# Reading the interface between a minibinder and a BON domain protein

The surface this binder covers has two parts: a stretch of β-strands with backbone available for hydrogen bonding, and a neighbouring helix that presents aromatic and aliphatic side chains. Charged residues lie around both. The target is a BON domain-containing protein from the Rhizobium/Agrobacterium group, and the binder is a helical miniprotein of 94 residues.

Target sequence: MFLSSAYDSNSFSFGFGSSCVARCAAIEAELRYLPNYSGRDISVQAEGQCVLVTGVVETERDFYRTLNIANDIAGADKVILRLSLERGLRA

Starting binder sequence: SSIEKEWEALYERARRYSEEAAKKVAERKKEAAEEGEEEELEKADDAAAIVKIFAENMETFRSLFRASPEEFRQEVIDRFRDLFDKFREKIENN

Predicted complex (target, then binder):
């Protein structure tokens, strides 16, 4: 059971000792639940104390949704975002 | 256009700040290593990571701005400015 459903965003803190890896897993889980998310090839990896998010999104909105979730869970000073914006062919 | 000029001014200001921060962190790290100050070396390494993260995200936002149609570009500017403000705060408080 990855996420506790007890409370708000503060309830998502599972970390002890390996908090960066836990934060990566939490970010991936949150992105999986996003409705109508256009992300493709999304990978969230721990690099030391940093979270590296790679992949492709089709819209500016999904770019910011990805950034916001990563920042909320890992802290803005801990997130490297390597997202490309590739618009869908007939979106 | 005026929005492209606003972006270029903001990006250039952020780039210069990031370069100066990187130089200061490198000097700080060198001094800590020469003095054998392990806690100060760790703080310098943390600052180096913050600078590296911002430099990476700065280029990602540059690409986002260039890929965005005109009606989305002001939001890119506003969000990048927020990112830059938070970066400055973290560096100055380190």
């Amino acid at each position: 059971m990855f996420l506790s459903s007890a409370y708000d965003s503060n309830s998502f803190s599972f970390g002890f000792g390996s908090s960066c890896v836990a934060r990566c897993a939490a970010i991936e889980a949150e992105l999986r639940y996003l409705p109508n998310y256009s992300g493709r090839d999304i990978s969230v990896q721990a690099e030391g104390q940093c979270v590296l998010v790679t992949g492709v999104v089709e819209t500016e909105r999904d770019f910011y949704r990805t950034l916001n979730i990563a920042n909320d869970i890992a802290g803005a000073d801990k997130v490297i975002l390597r997202l490309s914006l590739e618009r869908g062919l007939r979106a | 256009s005026s929005i492209e000029k606003e972006w270029e001014a903001l990006y250039e200001r952020a780039r210069r700040y990031s370069e100066e921060a990187a130089k200061k962190v490198a000097e700080r790290k060198k001094e800590a290593a020469e003095e054998g100050e392990e806690e100060e070396l760790e703080k310098a390494d943390d600052a180096a990571a913050i600078v590296k993260i911002f430099a990476e995200n700065m280029e990602t936002f540059r690409s986002l701005f260039r890929a965005s149609p005109e009606e989305f570009r002001q939001e890119v500017i506003d969000r990048f400015r927020d990112l830059f403000d938070k970066f400055r705060e973290k560096i100055e408080n380190n």

All structures and binding outcomes here come from computation, with nothing measured.

In the starting model, the binder's second helix runs across target strand residues Val79, Ile80 and Leu81 and target helix residues Phe63, Tyr64 and Leu67. The following loop and third helix reach the target's Glu60, Tyr64, Asp77 and Arg87. Each step makes one mutation in the best binder so far, called the parent sequence, and is judged against it.

## Step 1: Ile53Met

Binder Ile53, on the second helix, rests against target Cys50, Asp77, Lys78 and Ile80. Ile53Met is predicted to weaken binding to the target sharply. The variant cannot be placed reliably, so its contacts are unknown. Methionine reaches farther than isoleucine, and there may be too little room for it so close to the strands.

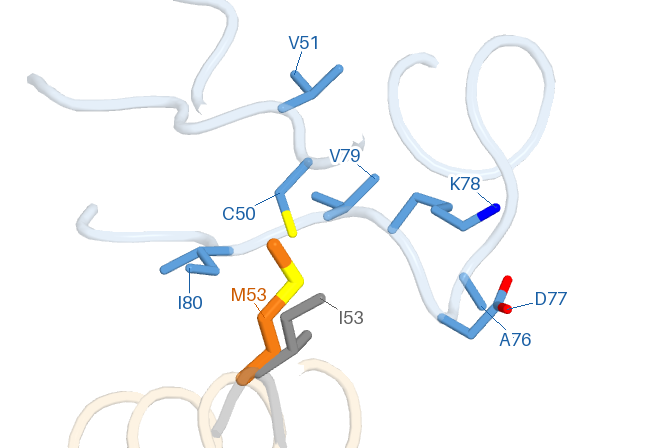
Ile53Met overlaid on the parent's pose, with the old side chain gray, the new one orange and target residues, including Cys50, Asp77, Lys78 and Ile80, blue. Only one of the repeated predictions is pictured each time, with dashes for its possible hydrogen bonds; the text follows the consensus of the predictions, so the two can differ.

## Step 2: Asp45Glu

Earlier on the same helix, binder Asp45 makes no lasting contact with the target. Our model estimates that Asp45Glu boosts binding, and the mutation joins the parent sequence. The glutamate makes no lasting contact either, so the interface does not explain the gain. Glutamate keeps the charge and generally suits a helix better, which may steady the binder.

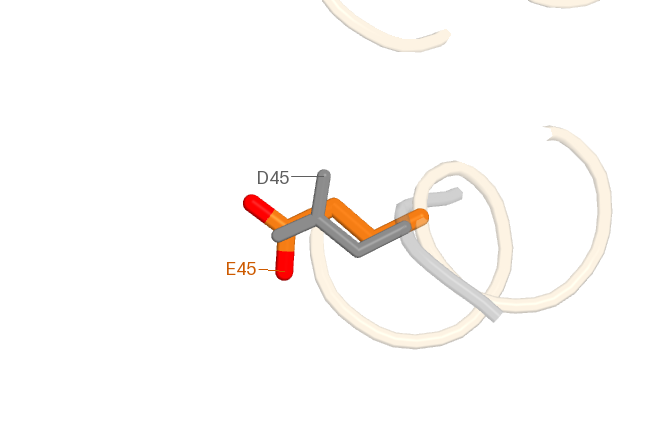
Asp45Glu on the binder, with no target residue near enough to draw.

## Step 3: Leu64Met

Binder Leu64, late in the second helix, nestles among target Phe63, Tyr64 and Leu85. The binder with Leu64Met should bind much less avidly than the parent sequence, so leucine stays. No dependable arrangement of the complex emerges. Methionine is also hydrophobic, which suggests that this site depends on shape, and that a flexible, unbranched chain fills it poorly.

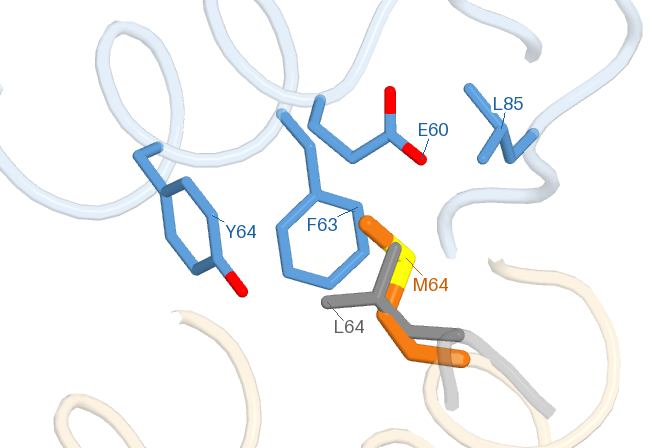
Leu64Met beside target Glu60, Phe63, Tyr64 and Leu85.

## Step 4: Leu64Ile

Leu64Ile puts an isomer in place of the leucine that meets target Phe63, Tyr64 and Leu85. Once it is in the sequence, predicted affinity is far lower, and the binder's position becomes uncertain. The volume is the same, but the branch moves next to the backbone. That probably spoils the fit, and may also suit the helix less well.

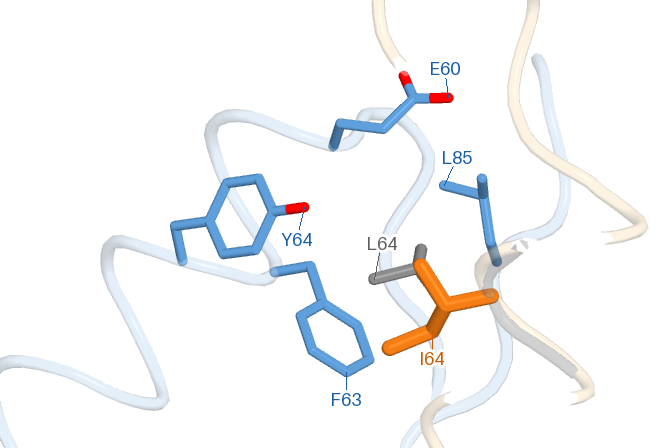
Leu64Ile overlaid on the parent's pose, with target Glu60, Phe63, Tyr64 and Leu85.

## Step 5: Val76Arg

Binder Val76, on the third helix, only grazes target Tyr64. Val76Arg greatly weakens computed binding and is dropped. There is no trustworthy complex to inspect, but a long, charged side chain may be hard to accommodate beside the tyrosine, or may disturb the packing of the binder's own helices.

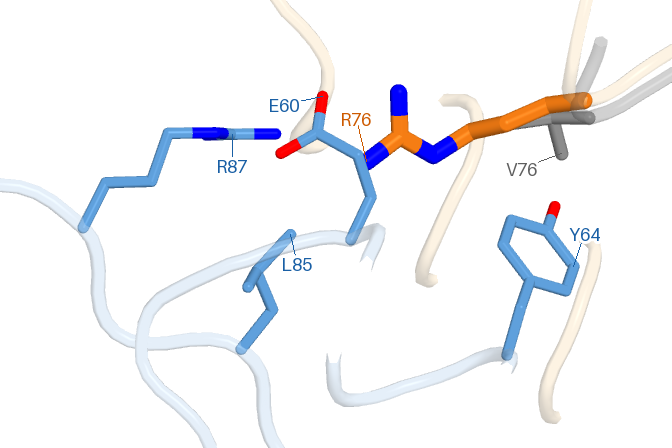
Val76Arg with target Glu60, Tyr64, Leu85 and Arg87.

## Step 6: Leu64Trp

Leu64Trp places a large aromatic ring where the binder's leucine lies against target Phe63, Tyr64 and Leu85. Our model estimates that this diminishes binding severely, and it settles on no convincing placement. Although tryptophan can pack well with aromatic neighbours, it is probably too bulky for a space that fits leucine.

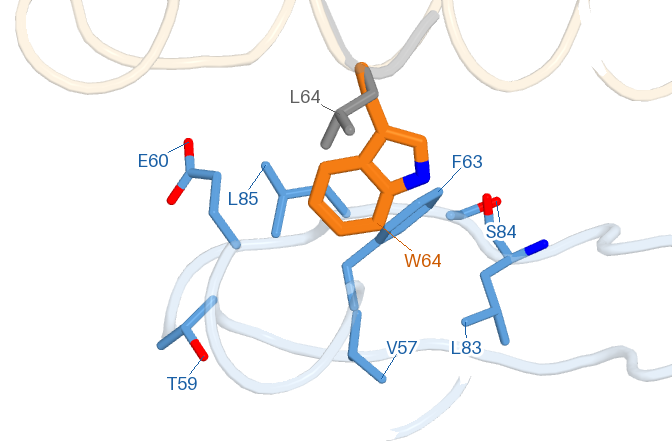
Leu64Trp overlaid on the parent's pose, near target residues including Glu60, Phe63, Leu83 and Leu85.

## Step 7: Asn57Glu

Binder Asn57, on the second helix, hydrogen bonds to the backbone of target Val79 and Leu81. With Asn57Glu, the binder is expected to bind far less avidly than the parent sequence. How it would sit is unresolved. An amide can both donate and accept hydrogen bonds along a strand edge, whereas the longer, charged glutamate can only accept, which likely breaks the pairing.

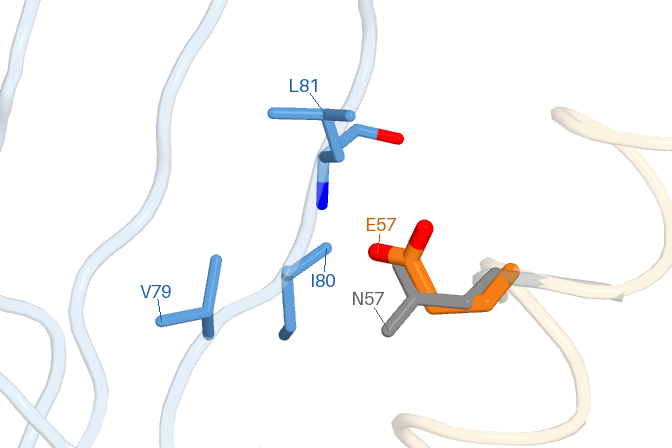
Asn57Glu overlaid on the parent's pose, alongside target Val79, Ile80 and Leu81.

## Step 8: Ile50Ala

Binder Ile50, also on the second helix, has no consistent partner on the target. Once Ile50Ala is in the sequence, modelled affinity is higher, and it is carried forward with Asp45Glu. The alanine has no consistent partner either, but binder Asp46, a turn away, gains a salt bridge to target Lys78. A smaller, helix-favoring residue may let this segment settle better against the target.

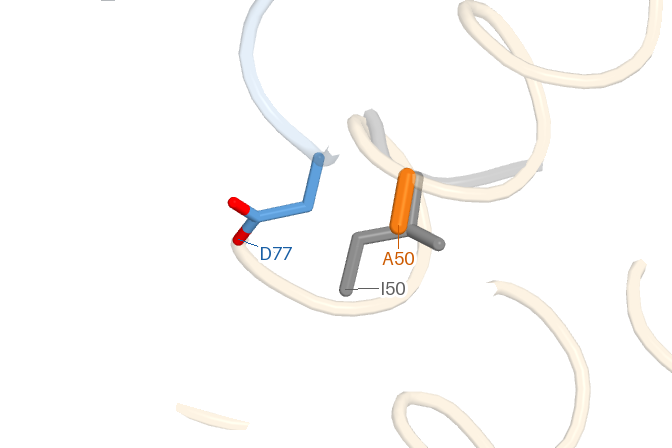
Ile50Ala with target Asp77.

## Step 9: Val76Met

Val76Met lengthens the binder side chain that brushes target Tyr64 while keeping it uncharged. It is predicted to weaken binding greatly, leaving no well-defined complex, so valine stays. Since methionine and arginine fare alike, charge alone is an unlikely explanation. This position seems to need a compact side chain.

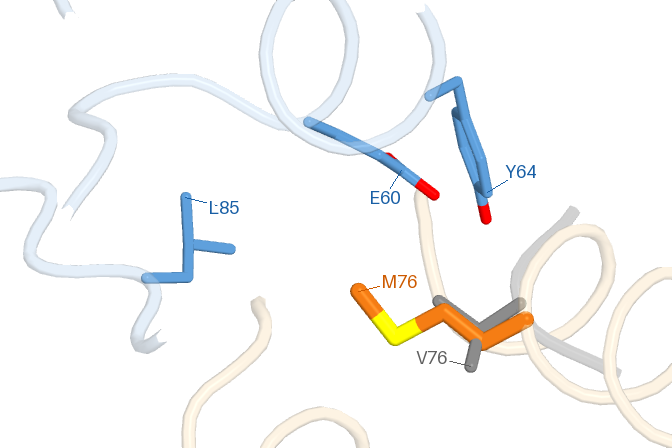
Val76Met near target Glu60, Tyr64 and Leu85.

## Step 10: Ile53Ala

In the current parent sequence, Ile53 contacts target Cys50, Lys78 and Ile80. Our model estimates that Ile53Ala boosts binding, and the mutation is kept.

The alanine only skims target Cys50, Asp77, Val79 and Ile80, but its neighbours do more. Binder Ala49 now lies against target Gln49 and Lys78, and binder Lys52 forms a salt bridge with target Glu47. Taken with Ile53Met, this suggests that bulk here holds the helix away from the strands, while a methyl group lets it seat.

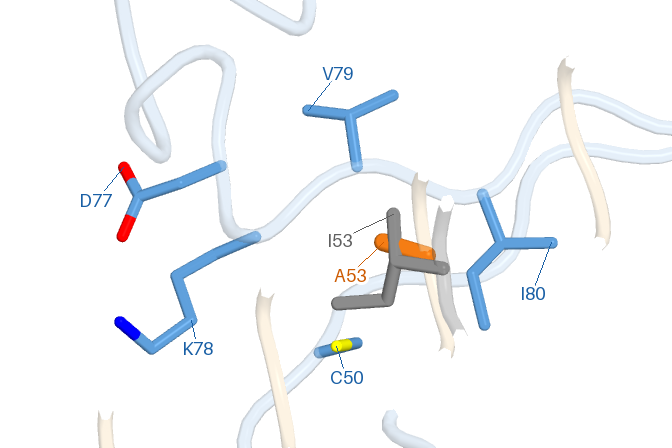
Ile53Ala facing target Cys50, Asp77, Lys78, Val79 and Ile80.

## Step 11: Pro69Glu

Binder Pro69, in the loop between the second and third helices, leans on target Arg87. The binder with Pro69Glu should bind about as avidly as the parent sequence, which keeps its proline. Glutamate preserves the contact and adds a salt bridge to that arginine. Competition from water and the loss of proline's rigidity may cancel the benefit.

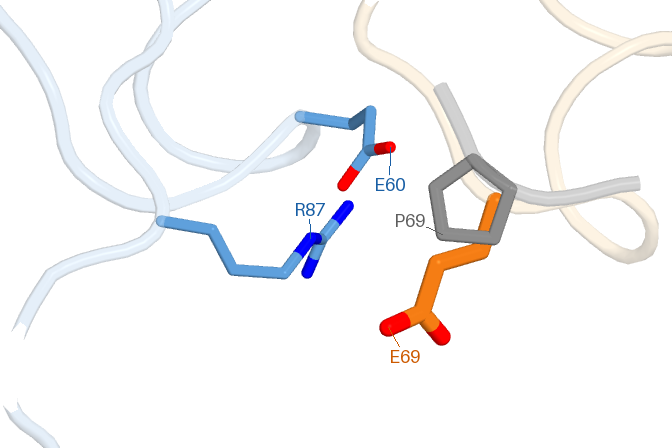
Pro69Glu with target Glu60 and Arg87.

## Step 12: Asn57Ile

Asn57Ile replaces the binder amide that bonds to the backbone of target Val79 and Leu81 with a hydrocarbon. With it in place, computed affinity is much lower, and the binder has no reliable position. Isoleucine would presumably cover polar backbone groups without satisfying them. Both this result and Asn57Glu point to a need for asparagine's particular hydrogen bonding.

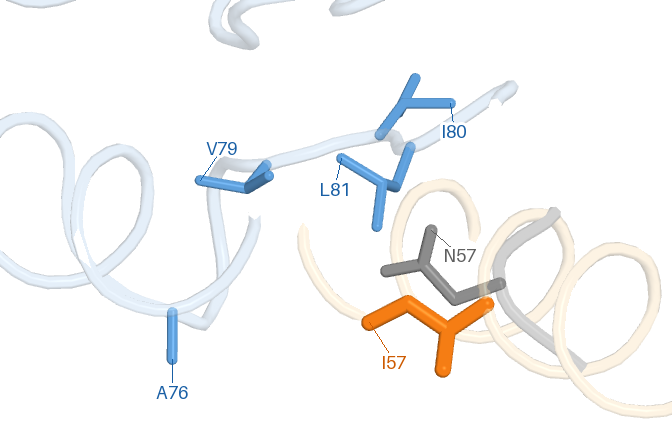
Asn57Ile overlaid on the parent's pose, with target Ala76, Val79, Ile80 and Leu81.

## Step 13: Ser68Lys

Binder Ser68, in the loop, hydrogen bonds to target Glu60. Ser68Lys is predicted to weaken binding by a wide margin. The lysine does lie against that glutamate and form a salt bridge, and binder Lys52 gains contact with target Ile80, but binder Phe61 loses its contact with target Phe63. Accommodating the longer side chain may shift the binder, trading valuable aromatic packing for an ion pair.

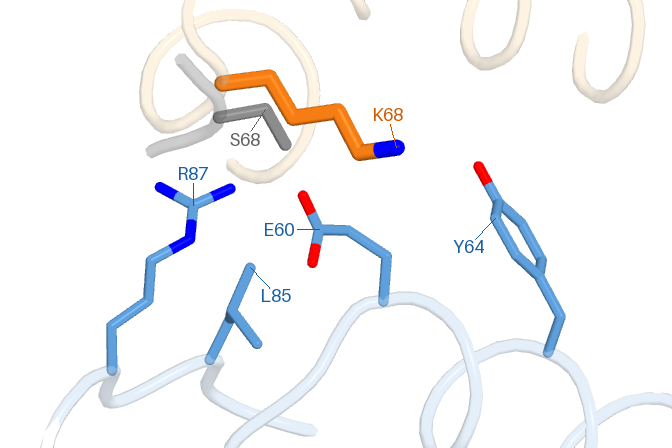
Ser68Lys among target Glu60, Tyr64, Leu85 and Arg87.

## Step 14: Arg79Tyr

Binder Arg79, on the third helix, lies against target Tyr64. By our model's estimate, Arg79Tyr makes little difference to binding, and it is not adopted.

The new ring keeps that contact. Binder Val76 gains a backbone hydrogen bond to target Tyr64, and binder Ser68 packs against target Glu60. However, binder Ala49 and Thr60 lose their packing with target Lys78 and Leu81, respectively, and binder Lys52 approaches the like-charged target Arg82. These changes plausibly balance.

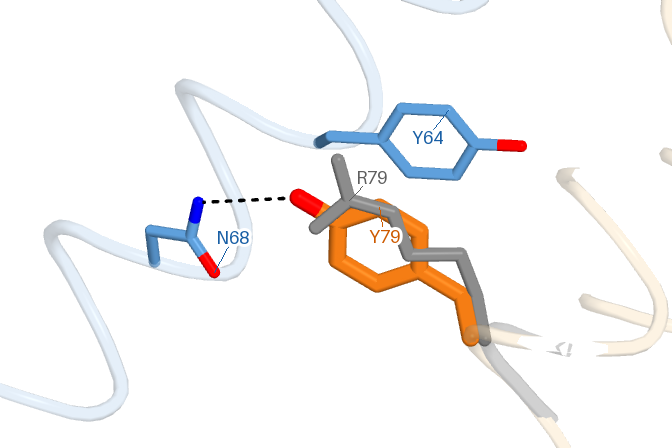
Arg79Tyr beside target Tyr64 and Asn68.

## Step 15: Ala53Met

Binder Ala53 lightly touches target Cys50, Asp77, Val79 and Ile80. The binder with Ala53Met is expected to bind far less avidly than the parent sequence, and its docking is again uncertain. Methionine fares badly whether it replaces isoleucine or alanine, supporting the idea that space here is tight.

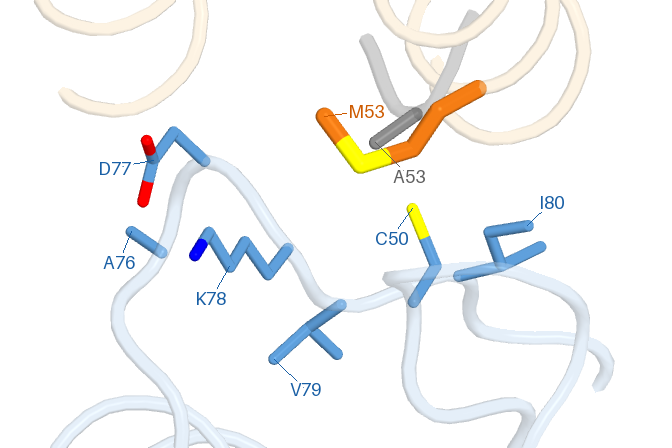
Ala53Met with target residues including Cys50, Asp77, Val79 and Ile80.

## Step 16: Phe72Lys

Binder Phe72, on the third helix, sits against target Glu60. Once Phe72Lys is in the sequence, predicted affinity is essentially unchanged, so phenylalanine stays.

Lysine keeps the contact and adds a salt bridge, and binder Ala67 gains a backbone hydrogen bond to target Arg87. But the new lysine is also near that positive arginine, binder Lys52 nears target Arg82, and binder Ala49 and Pro69 lose their packing with target Lys78 and Arg87, respectively. The added attraction appears to be offset.

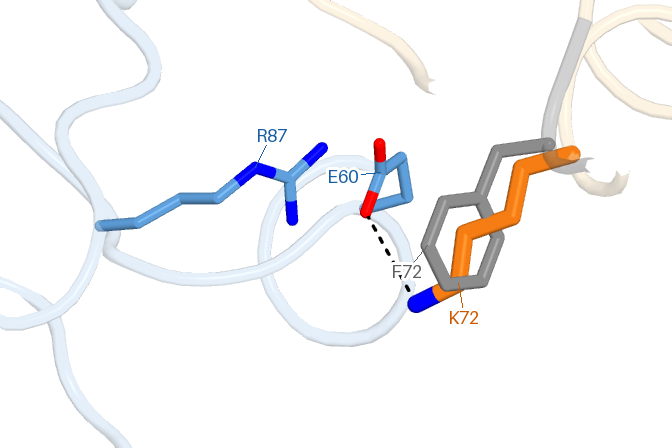
Phe72Lys with target Glu60 and Arg87.

## Step 17: Leu64Trp

Leu64Trp now enters a parent sequence with alanines at positions 50 and 53, whose leucine still meets target Phe63, Tyr64 and Leu85. It again weakens predicted binding severely.

This time the complex can be read. Tryptophan touches the same target residues plus Glu60, but binder Phe61 comes off target Leu67, and binder Ser68 loses its hydrogen bond to target Glu60. The ring seems to make room for itself at its neighbours' expense.

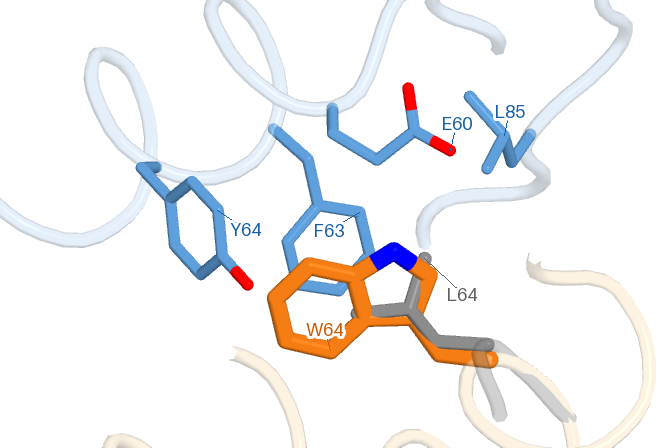
Leu64Trp among target Glu60, Phe63, Tyr64 and Leu85.

## Step 18: Ala67Met

Binder Ala67, at the end of the second helix, makes glancing contact with target Leu85 and Arg87. Our model estimates that Ala67Met leaves binding about the same, and alanine is retained. Methionine packs more fully against target Leu85, while binder Thr60 loses its packing with target Leu81. There is apparently room here, but no net reward for filling it.

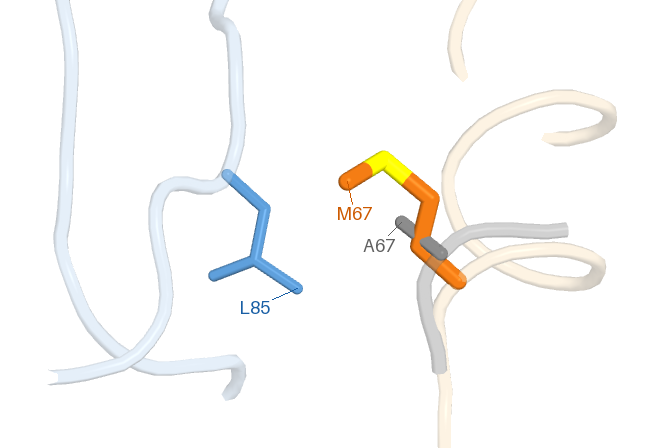
Ala67Met next to target Leu85.

## The design with Asp45Glu, Ile50Ala and Ile53Ala

The best design in the series carries Asp45Glu, Ile50Ala and Ile53Ala, and is predicted to bind far better than the starting binder.

Its sequence: SSIEKEWEALYERARRYSEEAAKKVAERKKEAAEEGEEEELEKAEDAAAAVKAFAENMETFRSLFRASPEEFRQEVIDRFRDLFDKFREKIENN

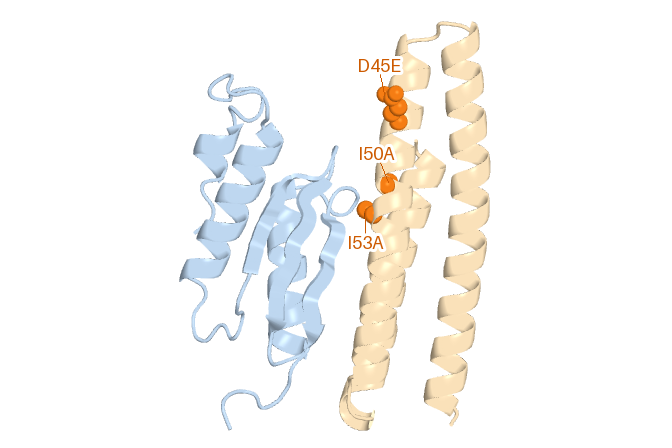
The whole final complex, with the target pale blue, the binder pale orange and the side chains from Asp45Glu, Ile50Ala and Ile53Ala as orange spheres.

## What this target wants from a binder

The predictions favor a helix that hydrogen bonds to the target's strand backbone while covering the adjacent hydrophobic patch. Binder position 57 calls for asparagine, facing target Val79 and Leu81, and position 64 calls for leucine, among target Phe63, Tyr64 and Leu85. Every replacement tried at either site carries a large predicted cost. Binder Glu56, Thr60 and Phe61 support this core through a salt bridge to target Arg82, a hydrogen bond to target Leu81 and packing against target Phe63 and Leu67, respectively, although no mutation tests them.

Around the core, the predictions favor compact binder residues: alanine at 50 and 53, serine at 68 and valine at 76. Long side chains are best avoided at 53, 68 and 76. Glutamate is preferred to aspartate at 45, perhaps for the helix's sake.

Binder positions 67, 69, 72 and 79 each tolerate the substitution tried, without gain. New salt bridges to target Glu60 or Arg87 bring no predicted improvement, so the models favor preserving the close fit of the second helix over adding charge pairs at that rim.